The target was a helix-turn-helix (HTH) domain-containing protein from Pseudomonadaceae, and the sequence used may cover only one domain of it. The modelled site comprised two helices, the loop between them and part of a helix near the C-terminus.

Target sequence: MAVESKPQFPRGDVRRLLRLALAMAELERPTLNALAAETGHHKQTILDDVPRLREQLGVQVEKEGAEYRLVDWGPVIKKAGIKKLLQGQLS

Starting antibody Fv: VH: QVQLVQSGSEVKKPGASVKVSCKASGYNFTDHRISWVRQAPGQGLEWMGWISPLFGTTKYGNNLQGRVTVTTDTSTATAYMEVRSLTSDDTAVYYCARDGSMRNKGSDYVWGQGTLVTVSS VL: DVVMTQSPLSLPVTLGQPASISCRSSQSDDEPPDDFYDNWFQQRPGQSPRRLIYKESNRDSGVPDRFSGSGSGTTFTLKISRVEAEDVGIYYCMQDYNAVYTFGQGTKVEIK

Computed backbone of the complex, before any changes:
Amino acid sequence: MAVESKPQFPRGDVRRLLRLALAMAELERPTLNALAAETGHHKQTILDDVPRLREQLGVQVEKEGAEYRLVDWGPVIKKAGIKKLLQGQLS
Amino acid sequence: QVQLVQSGSEVKKPGASVKVSCKASGYNFTDHRISWVRQAPGQGLEWMGWISPLFGTTKYGNNLQGRVTVTTDTSTATAYMEVRSLTSDDTAVYYCARDGSMRNKGSDYVWGQGTLVTVSS
Amino acid sequence: DVVMTQSPLSLPVTLGQPASISCRSSQSDDEPPDDFYDNWFQQRPGQSPRRLIYKESNRDSGVPDRFSGSGSGTTFTLKISRVEAEDVGIYYCMQDYNAVYTFGQGTKVEIK
């Protein structure tokens, strides 16, 4: 069956981490499957990127049951700025 | 107030395509998925797919065999749904909806008024 | 494919009396329960659908408290504690599983 999704950003593109963080914050139930559907990222890429959110951006994520909850944006990242970036405020 | 306004009814011949528009207002268009649902006369609801305007990602139901494409234009806050290779089985009312998959409080489901597409030879 | 089975398909009710509609998913229980959640929609004659209940038991804004949802996973129920004339219509369950939505076949509620 045809299922269309947007290709994920390449390795090293900071927008990949930002998209994942935003999806974690916005989804009602941010399970691995839901995050993959919303972002278009492969599941293994998401699993690899979760620790990078803390390590590289200071964004705190906790896993509760099947959900990856964004619990704190940290001192560096602003959610509204990510939305502007991804909505084409730069295009 | 949140509103979804769809394009008008259409009559098509088998083999043609149809593209239905869905103009959103009253909220930030990229904050919510837009879902497309159809209803053949006298029949139940059938989910066709959704699009995330924020990420450009899509998901489709199995039942349309790749004949459906959904898109958005964020500059006009408009979603589009296209069905290709129409048959009489595609005669239905097509709805767009702001779905409630997002965590934001007050993120109720909101439906468009529906668009009747009639496919007849 | 997941199949959602509603029961009953036709529900004649008396004004002021309770009504109950159930829905069962055919999907496997191999996935964690958190990978799916349940919704109820109402469609009054000649109108667009309207969501009543999401995530098992939460009401959308403006939905009267006579509507309630219960259950989880593969079986869930919509109850109307006291049917009113405006409740006539068709009720659909819908399961969101891994971002794929599946509607039940519908239950027609009518006043007898």
């Amino acid at each position: 069956m045809a299922v269309e999704s947007k290709p994920q950003f390449p390795r090293g593109d900071v927008r990949r981490l930002l998209r994942l963080a935003l999806a974690m914050a916005e989804l009602e139930r941010p399970t691995l499957n839901a995050l993959a559907a919303e972002t278009g990222h492969h599941k293994q890429t998401i699993l690899d990127d979760v620790p990078r959110l803390r390590e590289q951006l200071g964004v705190q994520v906790e896993k509760e049951g099947a959900e990856y909850r964004l619990v704190d944006w940290g001192p560096v990242i602003k959610k509204a700025g990510i939305k502007k970036l991804l909505q084409g405020q730069l295009s | 107030q949140v509103q979804l306004v769809q394009s008008g009814s259409e009559v098509k011949k088998p083999g043609a395509s149809v593209k239905v528009s869905c103009k959103a207002s009253g909220y930030n268009f990229t904050d919510h998925r837009i879902s497309w649902v159809r209803q053949a006369p006298g029949q139940g609801l059938e989910w066709m797919g959704w699009i995330s305007p924020l990420f450009g990602t899509t998901k489709y139901g199995n039942n349309l065999q790749g004949r459906v494409t959904v898109t958005t234009d964020t500059s006009t806050a408009t979603a589009y749904m296209e069905v290709r290779s129409l048959t009489s089985d595609d005669t239905a009312v097509y709805y767009c909806a702001r779905d409630g998959s997002m965590r934001n409080k007050g993120s109720d489901y909101v439906w468009g008024q529906g668009t009747l597409v009639t496919v007849s030879s | 494919d997941v199949v959602m089975t509603q029961s009953p398909l036709s529900l004649p009710v008396t004004l002021g009396q309770p009504a109950s509609i159930s829905c069962r998913s055919s999907q496997s229980d191999d996935e964690p329960p958190d990978d799916f959640y349940d919704n109820w929609f109402q469609q009054r004659p000649g109108q667009s659908p309207r969501r009543l209940i999401y995530k098992e038991s939460n009401r959308d804004s403006g939905v009267p408290d006579r509507f309630s949802g219960s259950g989880s996973g593969t079986t869930f129920t919509l109850k109307i504690s006291r049917v009113e004339a405006e409740d006539v219509g068709i009720y659909y369950c819908m399961q969101d599983y891994n971002a794929v939505y599946t509607f039940g076949q519908g239950t027609k509620v009518e006043i007898k």

Residues are numbered sequentially along each chain, not by an antibody scheme. All structures and effects on binding were computed, not measured. Each candidate was made from the best design so far, called the template.

## Candidate 1: heavy 55 and 56

Heavy F55S/G56K was predicted to impair binding severely. Heavy Phe55 had rested against target Arg19, Leu22, Ala23, Glu38 and Leu86, while heavy Gly56 grazed target Lys6. The edited Fv could not be placed reliably. Losing the ring was a plausible cause, though the added lysine may have contributed.

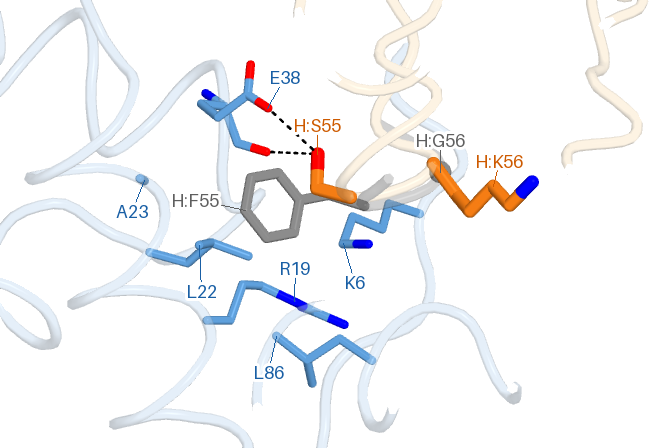
Heavy F55S/G56K with target Lys6, Arg19, Leu22, Ala23, Glu38 and Leu86 (old side chains gray, new orange, target blue). Each close-up shows one of several predicted models, with close polar atoms joined by dashes; the text goes by what most predictions agree on, which may be fewer bonds.

## Candidate 2: light 35 and 98

Computed binding went down with light D35F/N98L. Leucine kept light Asn98's contact with target Asn33 but could not replace its hydrogen bond, and the phenylalanine only brushed that residue. The Fv shifted, also losing the backbone bond between heavy Ser101 and target Glu28.

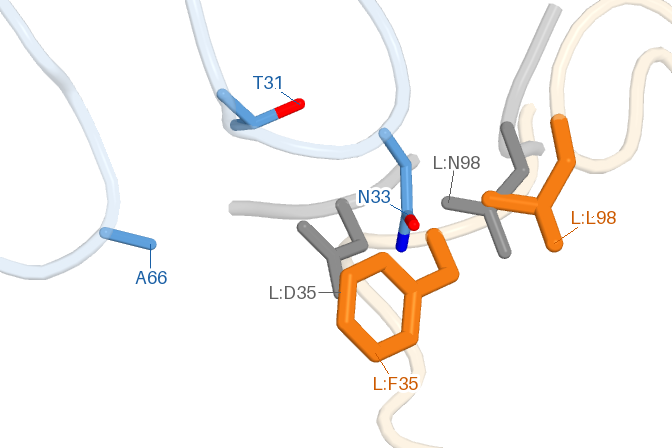
Light D35F/N98L with target Thr31, Asn33 and Ala66.

## Candidate 3: heavy 28 and 100

Heavy N28D/G100P gave a predicted gain and became the template. Neither original residue had held a steady target contact. Heavy Asp28 now formed a salt bridge with target Lys83, while heavy Asp31 lost its own. The proline made no lasting contact but may have stiffened CDR-H3, so either edit could have been responsible.

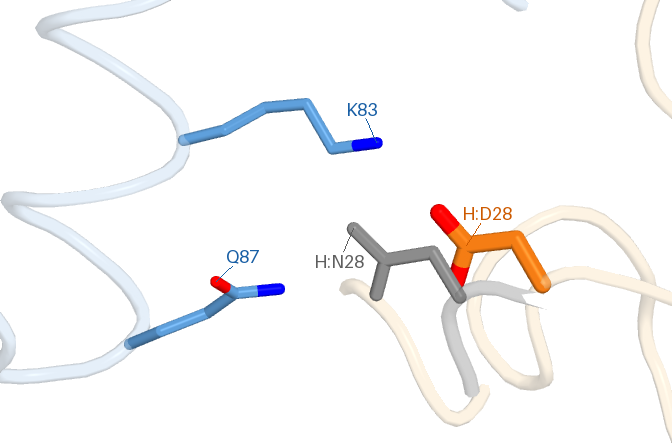
Heavy N28D with target Lys83 and Gln87.

## Candidate 4: heavy 101 and 107

Heavy S101Q/S107R was predicted to be advantageous and was carried forward. Glutamine preserved the backbone bond to target Glu28, and arginine, replacing an unengaged serine, added a salt bridge to the same residue. Elsewhere, heavy Asp31 regained target Lys83, and light Asp35 engaged target Arg29 and Thr31. Better charge pairing was a likely explanation.

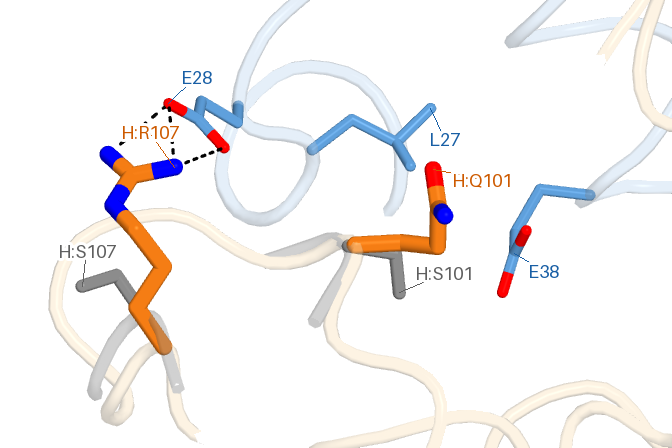
Heavy S101Q/S107R with target Leu27, Glu28 and Glu38.

## Candidate 5: heavy 56 and 59

Heavy G56T/K59Y left computed binding about level and was not kept. Like the lysine before it, tyrosine lay against target Glu4, adding a hydrogen bond there and contact with target Ala37. Threonine, like glycine, merely skimmed target Ser5. New bonds near the target's N-terminus brought no net benefit, perhaps because that segment is flexible.

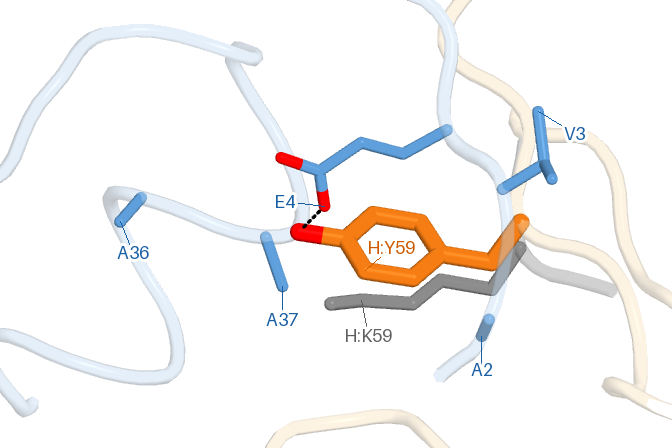
Heavy K59Y with target Val3, Glu4 and Ala37.

## Candidate 6: light 37 and 55

Light Y37L/K55Y was predicted to be tolerated, and the template stayed. Light Leu37 still touched target Arg29 but lacked tyrosine's hydrogen bond. Light Tyr55 engaged target Glu28 and Arg29 more closely than lysine had, hydrogen-bonding to the former. The two effects may have cancelled.

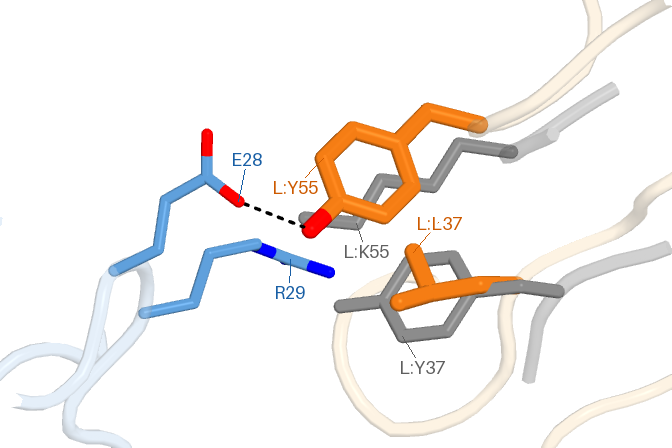
Light Y37L/K55Y with target Glu28 and Arg29.

## Candidate 7: heavy 101 and 102

With heavy Q101R/M102V, the Fv was predicted to bind worse. Arginine retained the backbone bond to target Glu28. Methionine had spanned target Glu26, Leu27 and Glu38, whereas the shorter valine reached only Glu26, suggesting that side-chain length mattered here.

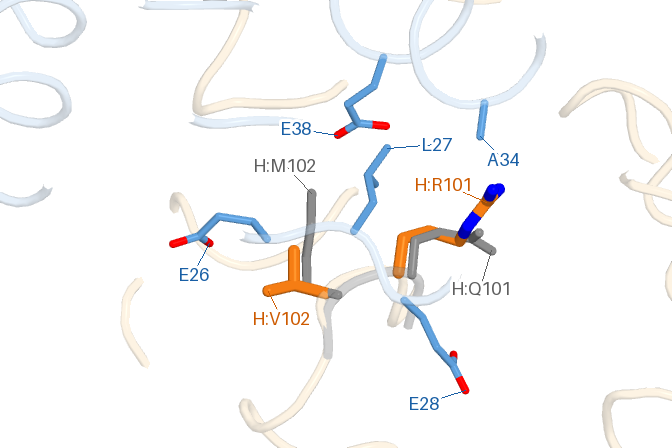
Heavy Q101R/M102V with target Glu26, Leu27, Glu28 and Glu38.

## Candidate 8: heavy 54 and 102

Heavy L54F/M102V produced a predicted loss. Phenylalanine kept leucine's contacts with target Leu22 and Lys83 and extended to target Leu86 and Gln87. Valine again gave up target Leu27 and Glu38, which may have outweighed any benefit from the ring.

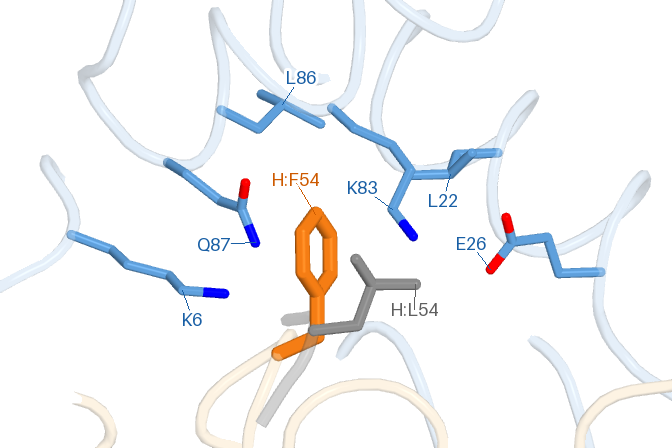
Heavy L54F with target Leu22, Lys83, Leu86 and Gln87.

## Candidate 9: heavy 57 and 59

Computed binding went down sharply with heavy T57Y/K59Y. Heavy Tyr57 touched target Glu4, Lys6, Thr39 and Gly40 but lost threonine's hydrogen bond to the backbone of target Glu38. Heavy position 59 exchanged target Glu4 for Ala2 and Ala37. Since K59Y had been tolerated in candidate 5, T57Y was the likelier cause.

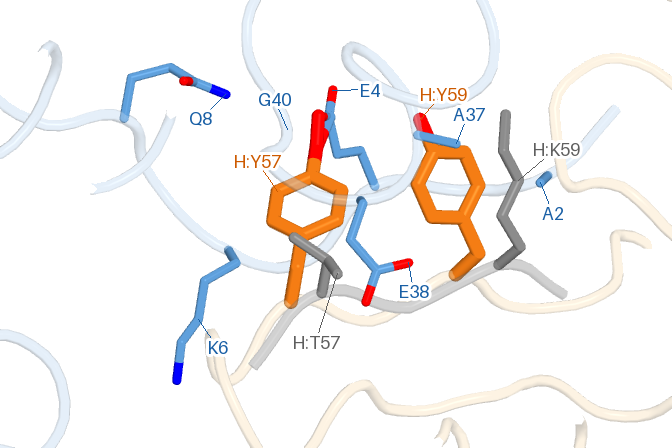
Heavy T57Y/K59Y with target Ala2, Glu4, Lys6, Ala37, Glu38 and Gly40.

## Candidate 10: heavy 57 and 107

Heavy T57H/R107H was predicted to be damaging. Heavy His57 sat against target Thr39 and Gly40 without threonine's bond to target Glu38. Heavy His107, shorter than arginine and usually uncharged, lost the salt bridge to target Glu28. Either loss could explain the outcome.

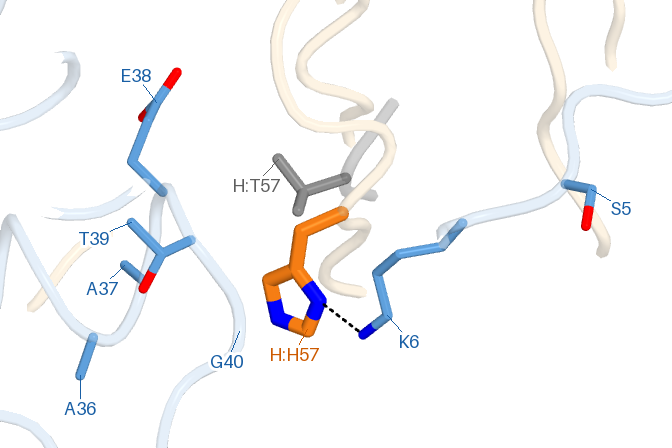
Heavy T57H with target Glu38, Thr39 and Gly40.

## Candidate 11: heavy 50 and 55

Heavy W50F/F55N brought a large predicted loss. Tryptophan had covered target Ala37, and phenylalanine the patch around target Ala23. The new complex was too uncertain for its contacts to be read. As in candidate 1, a small polar residue had replaced the ring at heavy 55, pointing to a need for hydrophobic bulk there.

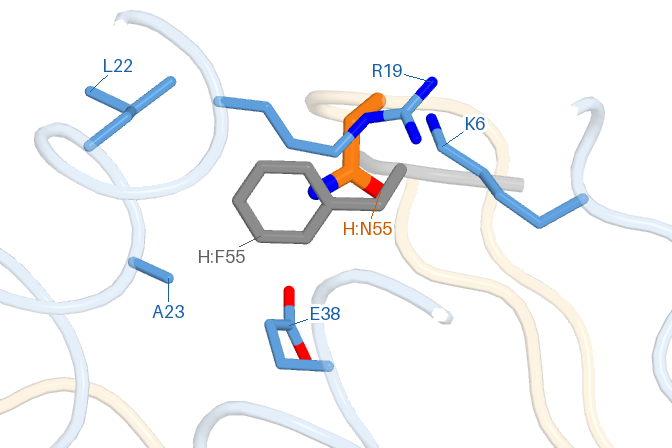
Heavy F55N with target Arg19, Leu22, Ala23 and Glu38.

## Candidate 12: heavy 102 and 103

Heavy M102A/R103G was predicted to impair binding. Alanine made only glancing contacts where methionine had nestled. Glycine lost arginine's backbone bond to target Glu26 and its contacts with target Leu27 and Glu28, and the Fv shifted. Removing a positive charge near target Arg69 apparently did not compensate.

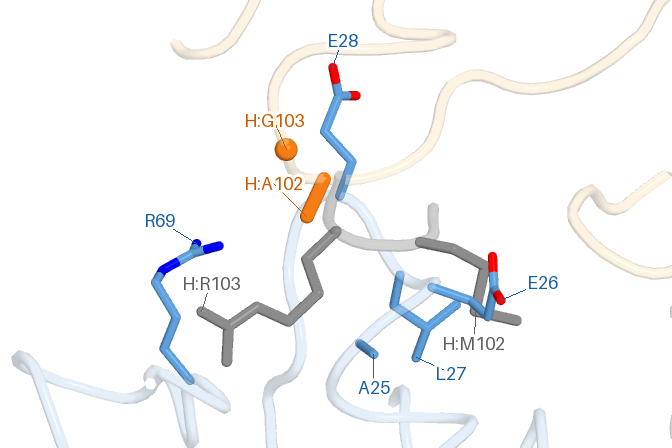
Heavy M102A/R103G with target Glu26, Leu27, Glu28 and Arg69, the old binder overlaid on the new pose.

## Candidate 13: heavy 105 and light 55

Heavy K105R with light K55N was predicted to be neutral and was not adopted. Arginine turned a faint contact with target Glu26 into a salt bridge but approached the positive target Lys79, a possible offset. Light Asn55 stayed peripheral, as the lysine had been, and light Asp35 and Tyr37 lost their bonds to target Arg29.

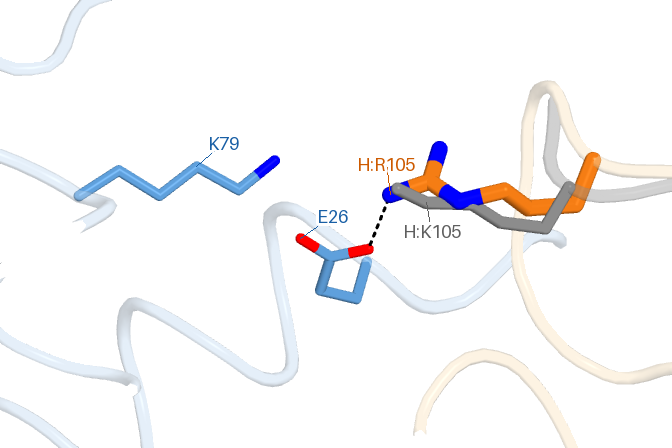
Heavy K105R with target Glu26 and Lys79.

## Candidate 14: heavy 102 and 105

The heavy M102I/K105L candidate was predicted to bind worse. Of methionine's partners, isoleucine kept only target Leu27, and it took over the backbone bond to target Glu28 from heavy Gln101. Heavy Arg103 traded its backbone bond to target Glu26 for a salt bridge, while leucine lost lysine's faint contact there. Isoleucine's branching near the backbone may have disturbed the pairing of the loops.

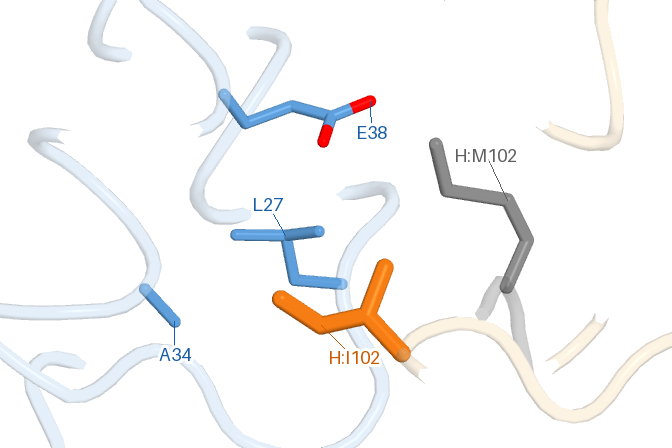
Heavy M102I with target Leu27, Ala34 and Glu38, the old binder overlaid on the new pose.

## Candidate 15: heavy 54 and light 36

Computed binding went up with heavy L54F and light F36T, and both entered the template. Heavy Phe54 again added target Leu86 and Gln87 to leucine's contacts, while heavy Phe55 exchanged target Leu22 for Thr39. Light position 36 had no stable contact before or after. The larger ring was thus the more plausible contributor, though it was never tested alone.

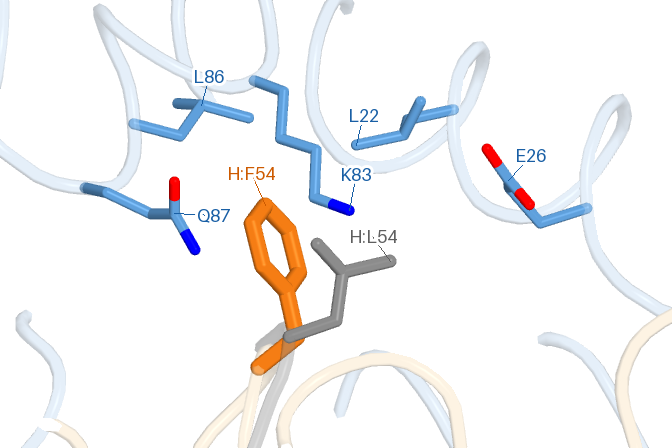
Heavy L54F with target Leu22, Lys83, Leu86 and Gln87.

## Candidate 16: heavy 102 and light 37

Heavy M102L with light Y37F was predicted to be strongly damaging. Leucine held target Glu26 and Leu27 but missed Glu38. Phenylalanine stayed against target Arg29 without tyrosine's hydrogen bond, and light Asp35 let go of target Thr31. Losing the tyrosine had been tolerated in candidate 6, casting suspicion on M102L, but the contacts did not fully explain so large a drop.

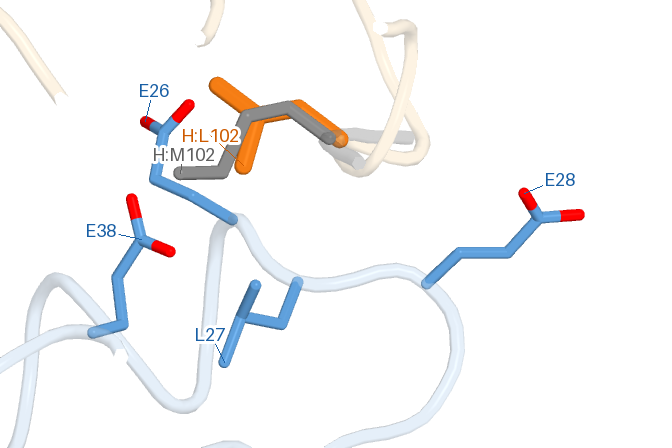
Heavy M102L with target Glu26, Leu27, Glu28 and Glu38.

## Candidate 17: heavy 28 and 55

Heavy D28R/F55I led to a large predicted loss. Arginine replaced the salt bridge to target Lys83 with a likely repulsion. Isoleucine retained target Arg19 but lost Ala23, Glu38 and Thr39, and the Fv moved. Both charge reversal and reduced coverage could have contributed.

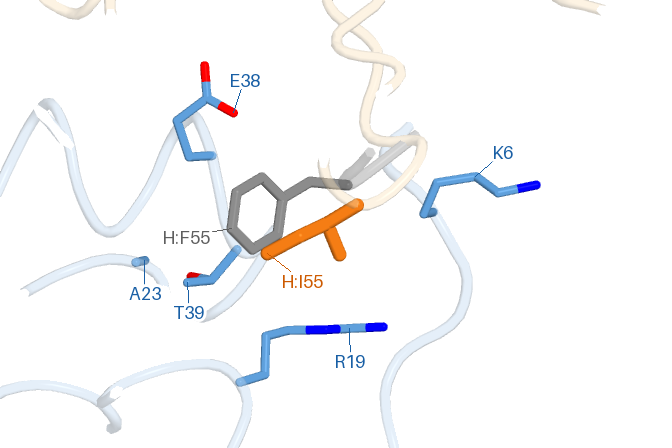
Heavy F55I with target Arg19, Ala23, Glu38 and Thr39.

## Candidate 18: heavy 52 and 56

Heavy S52H/G56E made no appreciable difference to computed binding, so the template stood. Histidine preserved serine's hydrogen bond to target Glu38 and also leaned against it. Glutamate only grazed target Ser5 and Lys6, where glycine had made no regular contact.

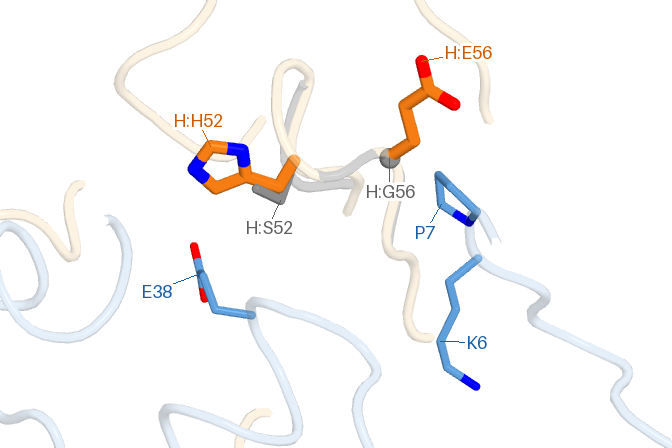
Heavy S52H/G56E with target Lys6, Pro7 and Glu38.

## The resulting design

Candidate 15 was the best overall, carrying heavy N28D/L54F/G100P/S101Q/S107R and light F36T. It was predicted to bind far better than the starting Fv, with a confidently modelled interface.

Final sequence: VH: QVQLVQSGSEVKKPGASVKVSCKASGYDFTDHRISWVRQAPGQGLEWMGWISPFFGTTKYGNNLQGRVTVTTDTSTATAYMEVRSLTSDDTAVYYCARDPQMRNKGRDYVWGQGTLVTVSS VL: DVVMTQSPLSLPVTLGQPASISCRSSQSDDEPPDDTYDNWFQQRPGQSPRRLIYKESNRDSGVPDRFSGSGSGTTFTLKISRVEAEDVGIYYCMQDYNAVYTFGQGTKVEIK

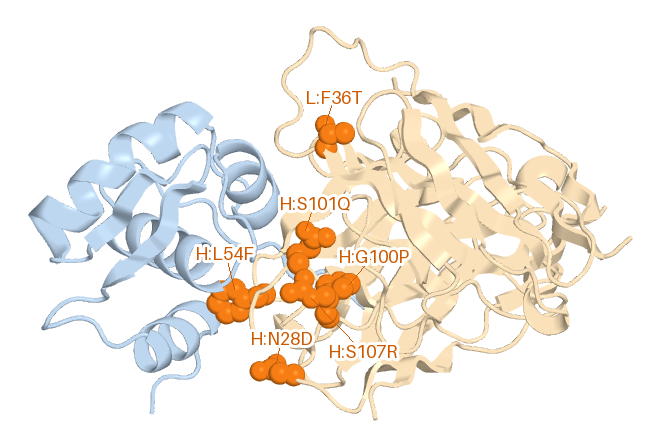
The final complex, with the target pale blue, the binder pale orange and side chains that differ from the start as orange spheres.

## What the target wants

Because edits came in pairs, preferences at single positions are inferences. Against the target's helices, the predictions favored aromatic rings at heavy 54 and 55 and an acid at heavy 28, facing target Lys83. Around target Glu38, they favored the small, hydrogen-bonding heavy Thr57 and the long, unbranched heavy Met102. A hydrogen-bond donor at heavy 52 and a salt bridge from the unedited heavy Arg33 completed that cluster.

Along the target's loop, the predictions favored backbone pairing through heavy 101 and 103, with arginine at heavy 107 reaching target Glu28. Nearby, they favored keeping light Asn98's hydrogen bond to target Asn33.

They argued against small polar or aliphatic residues at heavy 55, rings at heavy 57, short or branched residues at heavy 102, and positive charge at heavy 28. Extra contacts at the target's N-terminus offered no predicted gain.